Side-chain replacements in a minibinder against a tail assembly chaperone

The starting design was an 86-residue helical minibinder, modelled with its first helix lying against the target, a tail assembly chaperone. All structures and binding effects described here were predicted by computation, and none is an experimental finding.

Target sequence: MTTTPRKRVPATAPKPQDHKAKKSAEARQAEADGFVTIEQCGVTLQIPVGGKVPLKAYMAFKNGDEIAGTELLLGPEQWASFLEKDPTVDDFAAIGEKLEELVGN

Starting binder sequence: SKAAEYSGTLLALVVLILTFKDDPDKLKEIRDEIAQMIVENEAAVEAEEGKDPVEVAQLENLVDRFERLLSGVKNQIAEVEERMRQ

A model of the two together, with the target as the first chain:
């Protein structure tokens, strides 16, 4: 019996290749402004980068509190906008996945 | 659980990469931490095999996620260092 470890199905949506030109323009503008953008549940979410990253968000993630870390990363207005969409647990998990995609390519 | 602990660590490392995206020395430290997390995560998979299949599946998913993060931070280091040559 072949014992090759089962390749997990990549839980990848591949990064949209057709957004590469958009990424270069928006990524440069967002970096100049200290933010990058994701979308979830029809809400556009600005994610701080560089020196704009809240220390408390990092500390919450480090302590394993992903909900608190995400709320702190988004700030109260964006967090409220996301919650108004009545998101599921899977919808929340997708935010984390998109954060990983921002840096994991 | 180990899976929950490693998931939190993964997202903390994501936040560090976002914080230090233009600092190649810091990114190399983060790269090395991710590599260490892969080793620890794989050991946790082996230790949990035959016990809790849900935990094993979660740990295996995390290995893959750390591997993608490792590839991503390596690419970021290369981009930053190329930019510095310009």
């Amino acid at each position: 019996m072949t014992t090759t470890p089962r390749k997990r199905v990549p839980a990848t949506a591949p990064k949209p290749q057709d957004h590469k030109a958009k990424k270069s323009a928006e990524a440069r503008q967002a970096e100049a402004d200290g933010f990058v953008t994701i979308e979830q549940c029809g809400v556009t979410l600005q994610i701080p980068v560089g020196g704009k990253v809240p220390l408390k968000a990092y500390m919450a993630f480090k302590n394993g509190d992903e909900i608190a870390g995400t709320e702190l990363l988004l700030g109260p207005e964006q967090w409220a906008s996301f919650l108004e969409k009545d998101p599921t647990v899977d919808d929340f998990a997708a935010i984390g996945e998109k954060l990983e995609e921002l840096v994991g390519n | 659980s180990k899976a929950a602990e490693y998931s939190g660590t993964l997202l903390a490392l994501v936040v560090l990469i976002l914080t230090f995206k233009d600092d190649p020395d810091k990114l190399k430290e983060i790269r090395d931490e991710i590599a260490q997390m892969i080793v620890e995560n794989e050991a946790a998979v082996e230790a949990e095999e035959g016990k809790d299949p849900v935990e094993v599946a979660q740990l295996e998913n995390l290995v893959d996620r750390f591997e993608r993060l490792l590839s991503g931070v390596k690419n970021q280091i290369a981009e930053v260092e190329e930019r510095m040559r310009q």

Along binder helix 1, Leu11, Ala12, Val15 and Leu16 covered the area around target Tyr58 and Phe61, while Leu10, Val14 and Ile17 met the target helix bearing Leu99, Glu100 and Val103. Binder Leu18 touched target Val49 and Val103 and shared a backbone hydrogen bond with Gly50. Binder Ser7 hydrogen-bonded to target Glu66, and binder Lys21 and Arg65 formed salt bridges with target Glu31 and Glu100, respectively.

Round 1 made the replacement S71G in helix 3, where the serine had no consistent target contact. Benchmarked against the starting design, the variant ranked about equally for predicted binding. Gly71 only grazed target Asn105, so little had changed at the interface, and the start remained the running best.

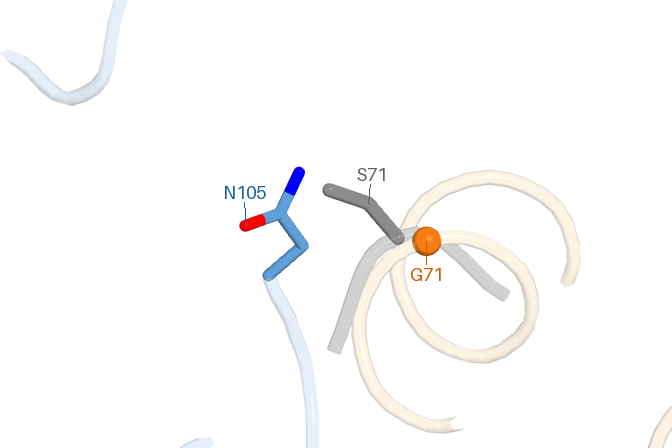
S71G near target Asn105, with the old side chain in gray, the new one in orange and target residues in blue. Each close-up shows one of several predicted models, with close polar atoms joined by dashes; the discussion ignores those that don't recur across predictions.

Round 2 introduced G8S in helix 1, where the glycine lightly touched target Phe61, Lys62, Gly64 and Glu66. Predicted binding was up, and G8S was carried forward. Ser8 brushed target Phe61 and Gly64. Binder Arg68 and Ser71 gained hydrogen bonds to target Asn105, while binder Ser7 lost its bond to target Glu66. Replacing a flexible glycine may have steadied the helix.

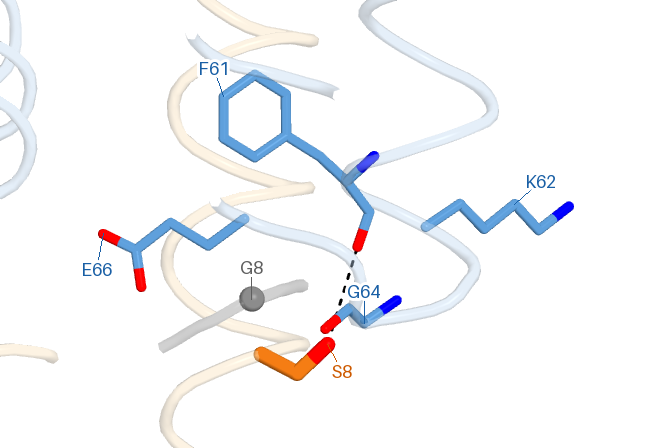
G8S with target Phe61, Lys62, Gly64 and Glu66.

Round 3 tested Q86Y at the binder's C-terminus, which had no lasting contact with the target. With Q86Y, the modelled association seemed to hold. The tyrosine found no stable partner either, which probably explained the indifference, and it was not retained.

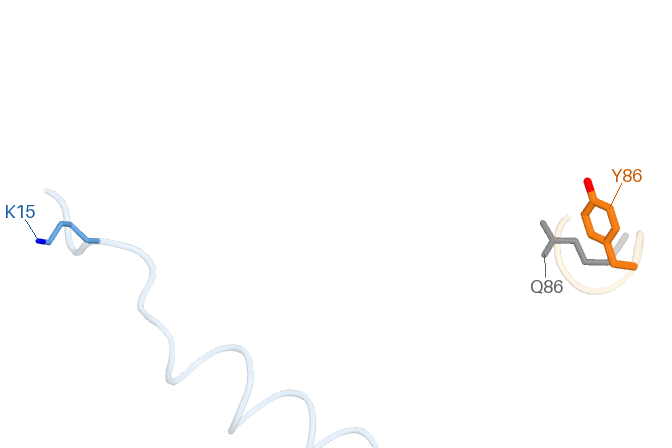
Q86Y with target Lys15.

Round 4 combined L16W+R65L. Binder Leu16 had rested on target Tyr58, and binder Arg65 had paired with target Glu100. Against the running best, the variant ranked far lower for predicted binding and was dropped. The binder adopted a different pose, with Trp16 against target Val53, Tyr58 and Phe61, and Leu65 against target Ala93 and Glu97. The bulky indole, the lost salt bridge or both could have been responsible.

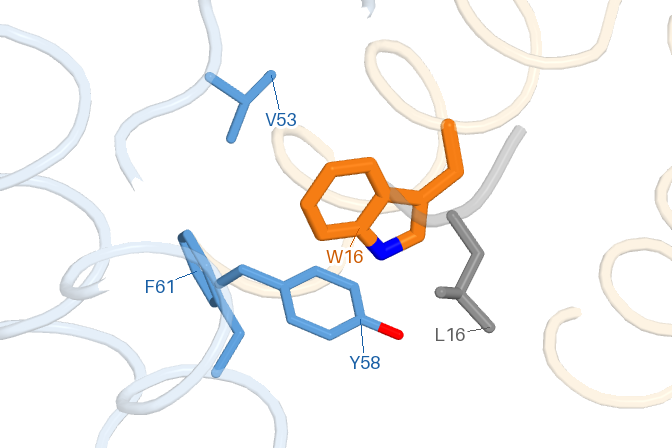
L16W with target Val53, Tyr58 and Phe61.

Round 5 made R83K late in helix 3, where the arginine did not engage the target. Computed binding was essentially flat, and the running best stood. The pose shifted, but Lys83 also lacked a steady contact, as might be expected of a charge-conserving change outside the interface.

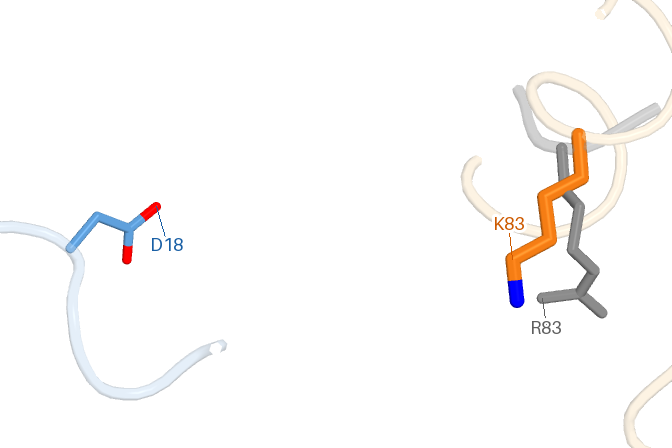
R83K with target Asp18.

Round 6 paired S8V+E40T. Binder Ser8 had brushed target Phe61 and Gly64, whereas Glu40, in binder helix 2, had no regular target partner. The predicted association improved, and both replacements entered the running best. Val8 sat firmly against target Phe61 and Gly64, and Thr40 remained unengaged. Fuller nonpolar contact at position 8 was a plausible cause, although neither replacement was tested alone.

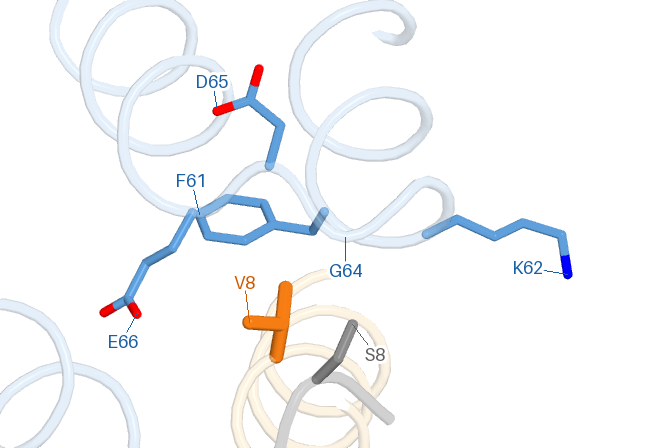
S8V with target Phe61, Lys62, Gly64, Asp65 and Glu66.

Round 7 tested A12V+T19L, at binder residues that had touched target Phe61 and Val53, respectively. Compared with the running best, the variant ranked lower for predicted binding and was set aside. Leu19 still met target Val53, but Val12 only skimmed target Tyr58, Phe61 and Lys62. Binder Val8 lost target Phe61 and Gly64, and binder Leu11 lost target Gly96. A branched residue at position 12 may have propped the helix away, though an effect of T19L could not be excluded.

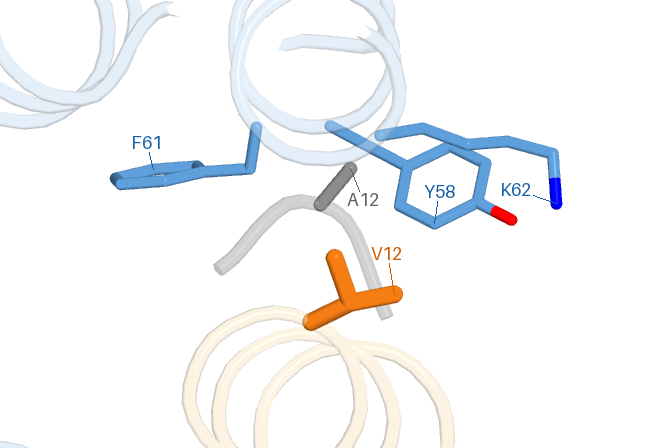
A12V with target Tyr58, Phe61 and Lys62.

Round 8 repeated S71G, with the serine now lying against target Asn105. The prediction was for roughly unchanged binding, and the serine stayed. Gly71 kept only a glancing contact with that asparagine, suggesting that the serine side chain contributed little.

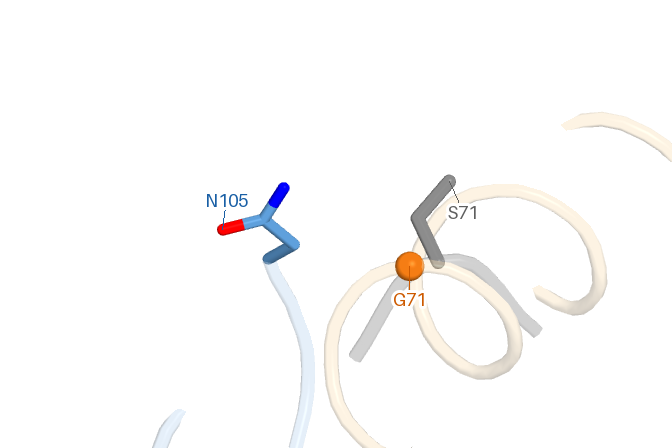
S71G with target Asn105.

Round 9 combined L10N+S71T. Binder Leu10 had leaned on target Glu100, and binder Ser71 on target Asn105. The modelled association deteriorated sharply, and the pair was discarded. In a shifted pose, Asn10 hydrogen-bonded to target Glu100 and Thr71 had no steady partner. Binder Val8, Val14 and Val15 lost target Phe61, Val103 and Tyr58, respectively, although binder Phe20 reached target Tyr58 and binder Leu69 reached target Glu100. An exposed hydrogen bond may have been a poor substitute for leucine packing, but the two replacements were not separated.

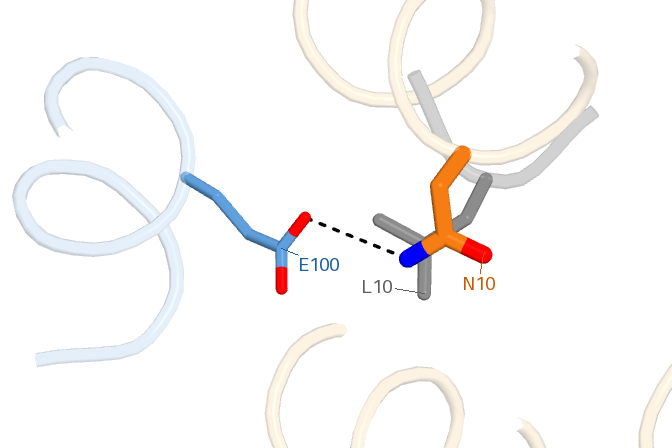
L10N with target Glu100, the old binder superimposed on the new pose.

Round 10 made L16A, shortening a side chain that rested on target Tyr58. Benchmarked against the running best, the variant ranked higher for predicted binding and took its place. Ala16 scarcely reached the tyrosine, but binder Thr19 and Phe20 now lay against it, and binder Leu18 gained target Leu99. Binder Val8 lost target Phe61, and binder Val15 lost target Tyr58. The smaller residue probably let the end of helix 1 settle around the tyrosine, a reading compatible with the poor result of the Trp16 variant.

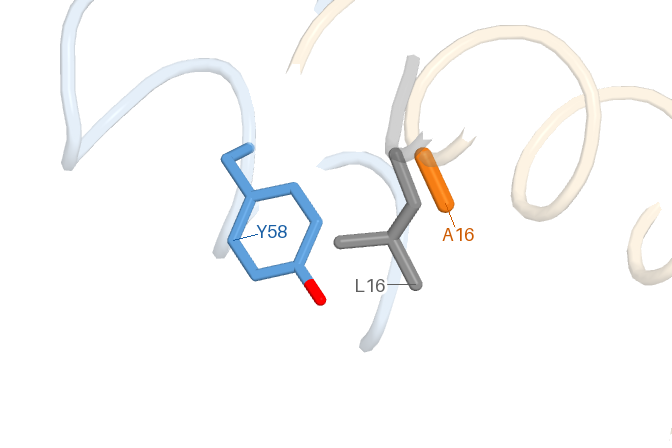
L16A with target Tyr58.

Round 11 introduced S71N where the serine was hydrogen-bonded to target Asn105. Predicted binding was about level, leaving the running best unchanged. Asn71 touched the same residue without the hydrogen bond, which therefore appeared dispensable.

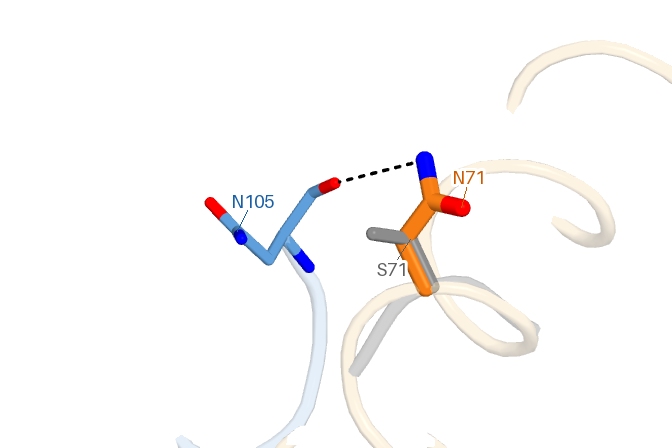
S71N with target Asn105.

Round 12 tested G72N in helix 3, where the glycine grazed target Val103, Gly104 and Asn105. The computed association seemed to hold, and the replacement was not adopted. Asn72 made fuller contact with target Val103 and Gly104, but binder Arg68 lost its hold on target Asn105, and binder Arg65 lost its packing against target Glu100. These gains and losses may have cancelled.

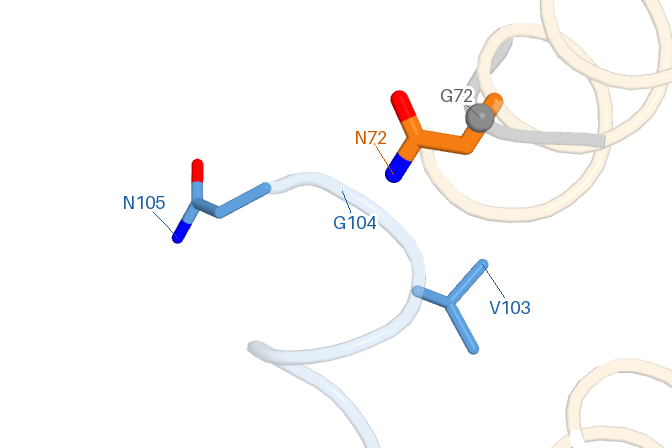
G72N with target Val103, Gly104 and Asn105.

Round 13 paired L11M+K21Q. Binder Leu11 had contacted target Phe61, Glu66 and Gly96, and binder Lys21 had lain along target Val49 and Gly50. The variant ranked about equally with the running best for predicted binding and was not kept. Met11 preserved the leucine's contacts, Gln21 retained target Val49, and binder Val15 regained target Tyr58. Both new side chains were apparently similar enough in reach to stand in for the old.

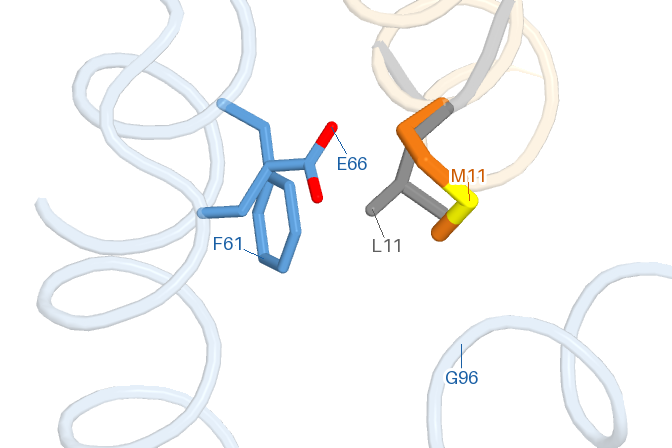
L11M with target Phe61, Glu66 and Gly96.

Round 14 combined V8R+V73Y. Binder Val8 had sat against target Gly64, and binder Val73 had just reached target Val103. Predicted binding was far down, and both valines stayed. Arg8 contacted target Gly64 and Glu66, while Tyr73 had no stable target contact. Binder Arg68 exchanged its backbone bond and packing with target Asn105 for a different hydrogen bond to that residue. These modest changes did not explain so large a loss or show which replacement caused it.

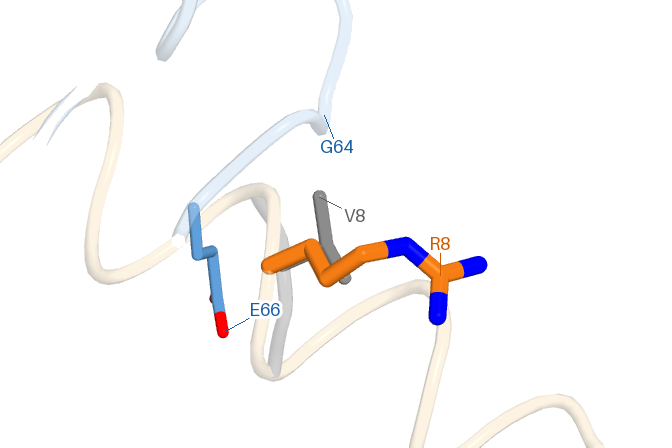
V8R with target Gly64 and Glu66.

Round 15 tested V8K+L11G, replacing the valine beside target Gly64 and the leucine against target Phe61, Glu66 and Gly96. The modelled association seemed to hold, and the running best was unchanged. Lys8 still met target Gly64, whereas Gly11 only brushed target Phe61 and Glu66. The contacts did not explain why losing the leucine was tolerated, and compensation by the lysine remained possible. A positive charge at position 8 thus seemed insufficient to account for round 14.

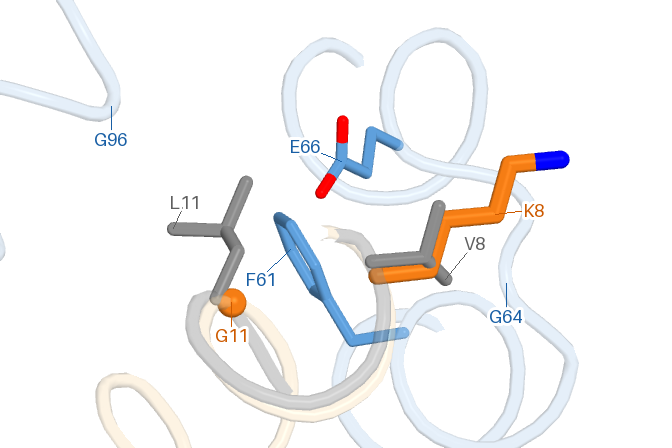
V8K+L11G with target Phe61, Gly64, Glu66 and Gly96.

Round 16 made V15R, where the valine lay against target Phe61. Relative to the running best, the variant ranked lower for predicted binding and was rejected. Arg15 kept that contact and formed a salt bridge with target Glu66, but the pose shifted. Binder Val8 lost target Gly64, and binder Leu11 lost target Phe61 and Gly96. Fitting a long, charged side chain into a largely nonpolar site probably cost more than the salt bridge returned.

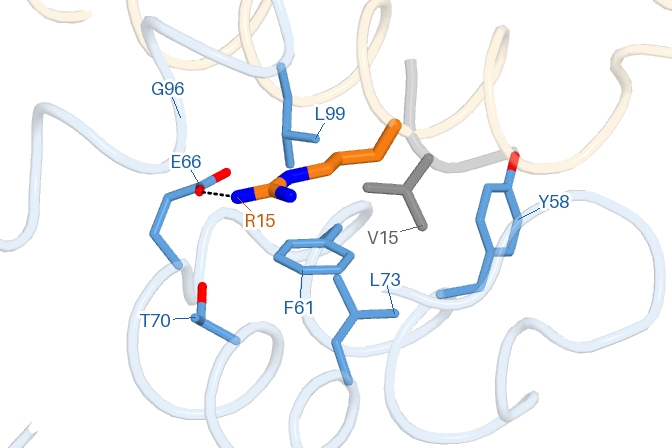
V15R with target Tyr58, Phe61, Glu66, Thr70, Leu73, Gly96 and Leu99.

Round 17 applied S71G again, this time to a serine hydrogen-bonded to target Asn105. Computed binding was essentially flat, and Ser71 remained. The glycine made only marginal contact with the asparagine, further suggesting that this peripheral bond was worth little.

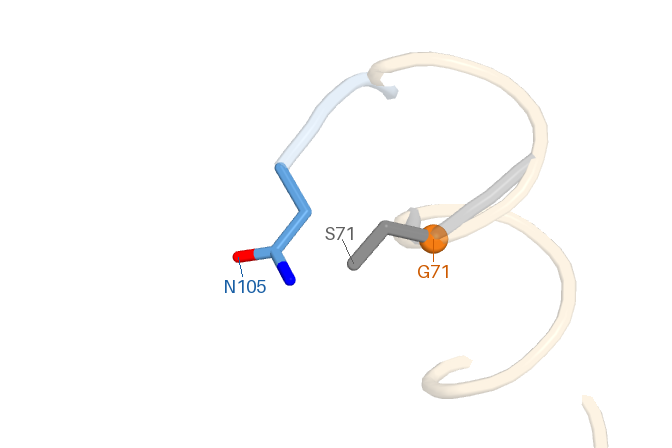
S71G with target Asn105.

Round 18 introduced V14W where the valine nestled among target Leu99, Glu100 and Val103. With V14W, the predicted association deteriorated, and the valine was kept. Trp14 retained those partners, reached target Phe61 and hydrogen-bonded to the backbone of target Leu99. The pose shifted, with binder Leu11, Ala12 and Val15 gaining target Gly64, Lys62 and Tyr58, respectively, while binder Leu10, Leu11 and Leu18 lost target Glu100, Gly96 and Leu99. The large ring seemed to make its contacts at the expense of the fit of the helix as a whole.

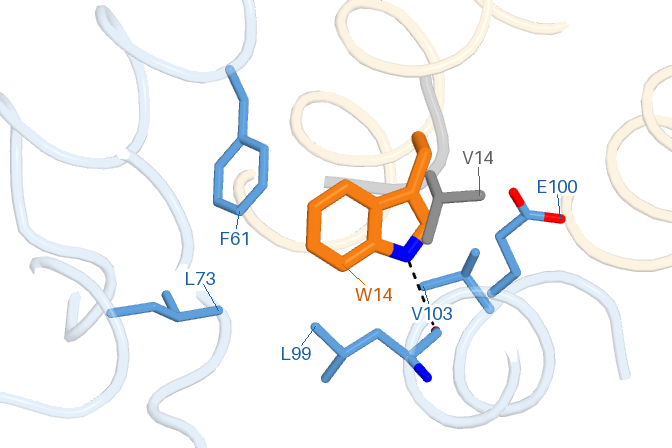
V14W with target Phe61, Leu73, Leu99, Glu100 and Val103.

Round 19 tested I17L, where the isoleucine touched target Val103. Benchmarked against the running best, the variant ranked about equally for predicted binding and was not carried forward. Leu17 met the same valine, which apparently accepted either aliphatic shape.

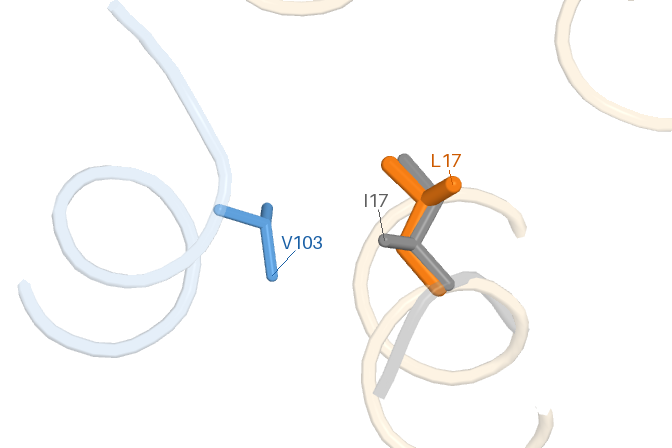
I17L with target Val103.

The best design overall was that of round 10, which carried G8V+L16A+E40T relative to the start and ranked far above it for predicted binding. Its interface was modelled with confidence.

Final binder sequence: SKAAEYSVTLLALVVAILTFKDDPDKLKEIRDEIAQMIVTNEAAVEAEEGKDPVEVAQLENLVDRFERLLSGVKNQIAEVEERMRQ

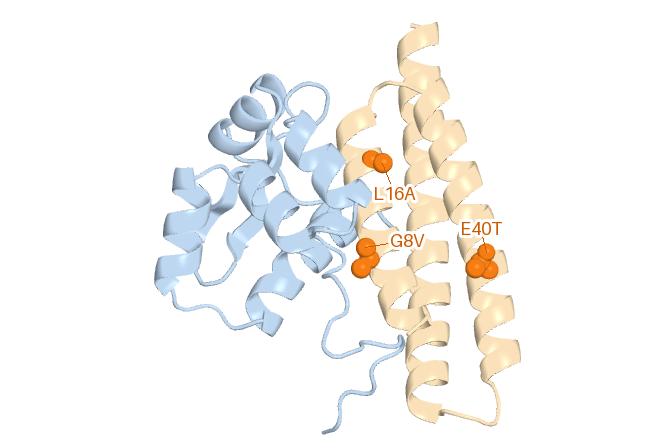
The final complex, with the target in pale blue, the binder in pale orange and the side chains that differ from the start as orange spheres.

Taken together, the predictions favored a closely seated, largely nonpolar helix spanning target Tyr58 and Phe61 on one side and Leu99, Glu100 and Val103 on the other. Binder Leu10, Leu11, Val14, Val15, Ile17 and Leu18 supplied its aliphatic face. The best design had valine rather than glycine or serine at position 8, alanine at 12, compact valines at 14 and 15, and alanine at 16, with binder Thr19 and Phe20 covering target Tyr58. From helix 3, binder Arg65 paired with target Glu100, binder Arg68 held target Asn105 and binder Leu69 met target Val103. Binder positions 11, 17, 21, 72, 83 and 86 tolerated the changes tried, and position 71 accepted glycine or asparagine.

The predictions disfavored tryptophan at 14 and arginine at 15, as well as the pairs L16W+R65L, A12V+T19L, L10N+S71T and V8R+V73Y, within which blame could not be assigned. In general, they favored side chains small enough to let helix 1 lie close to the target over ones that added a hydrogen bond or salt bridge while displacing the binder.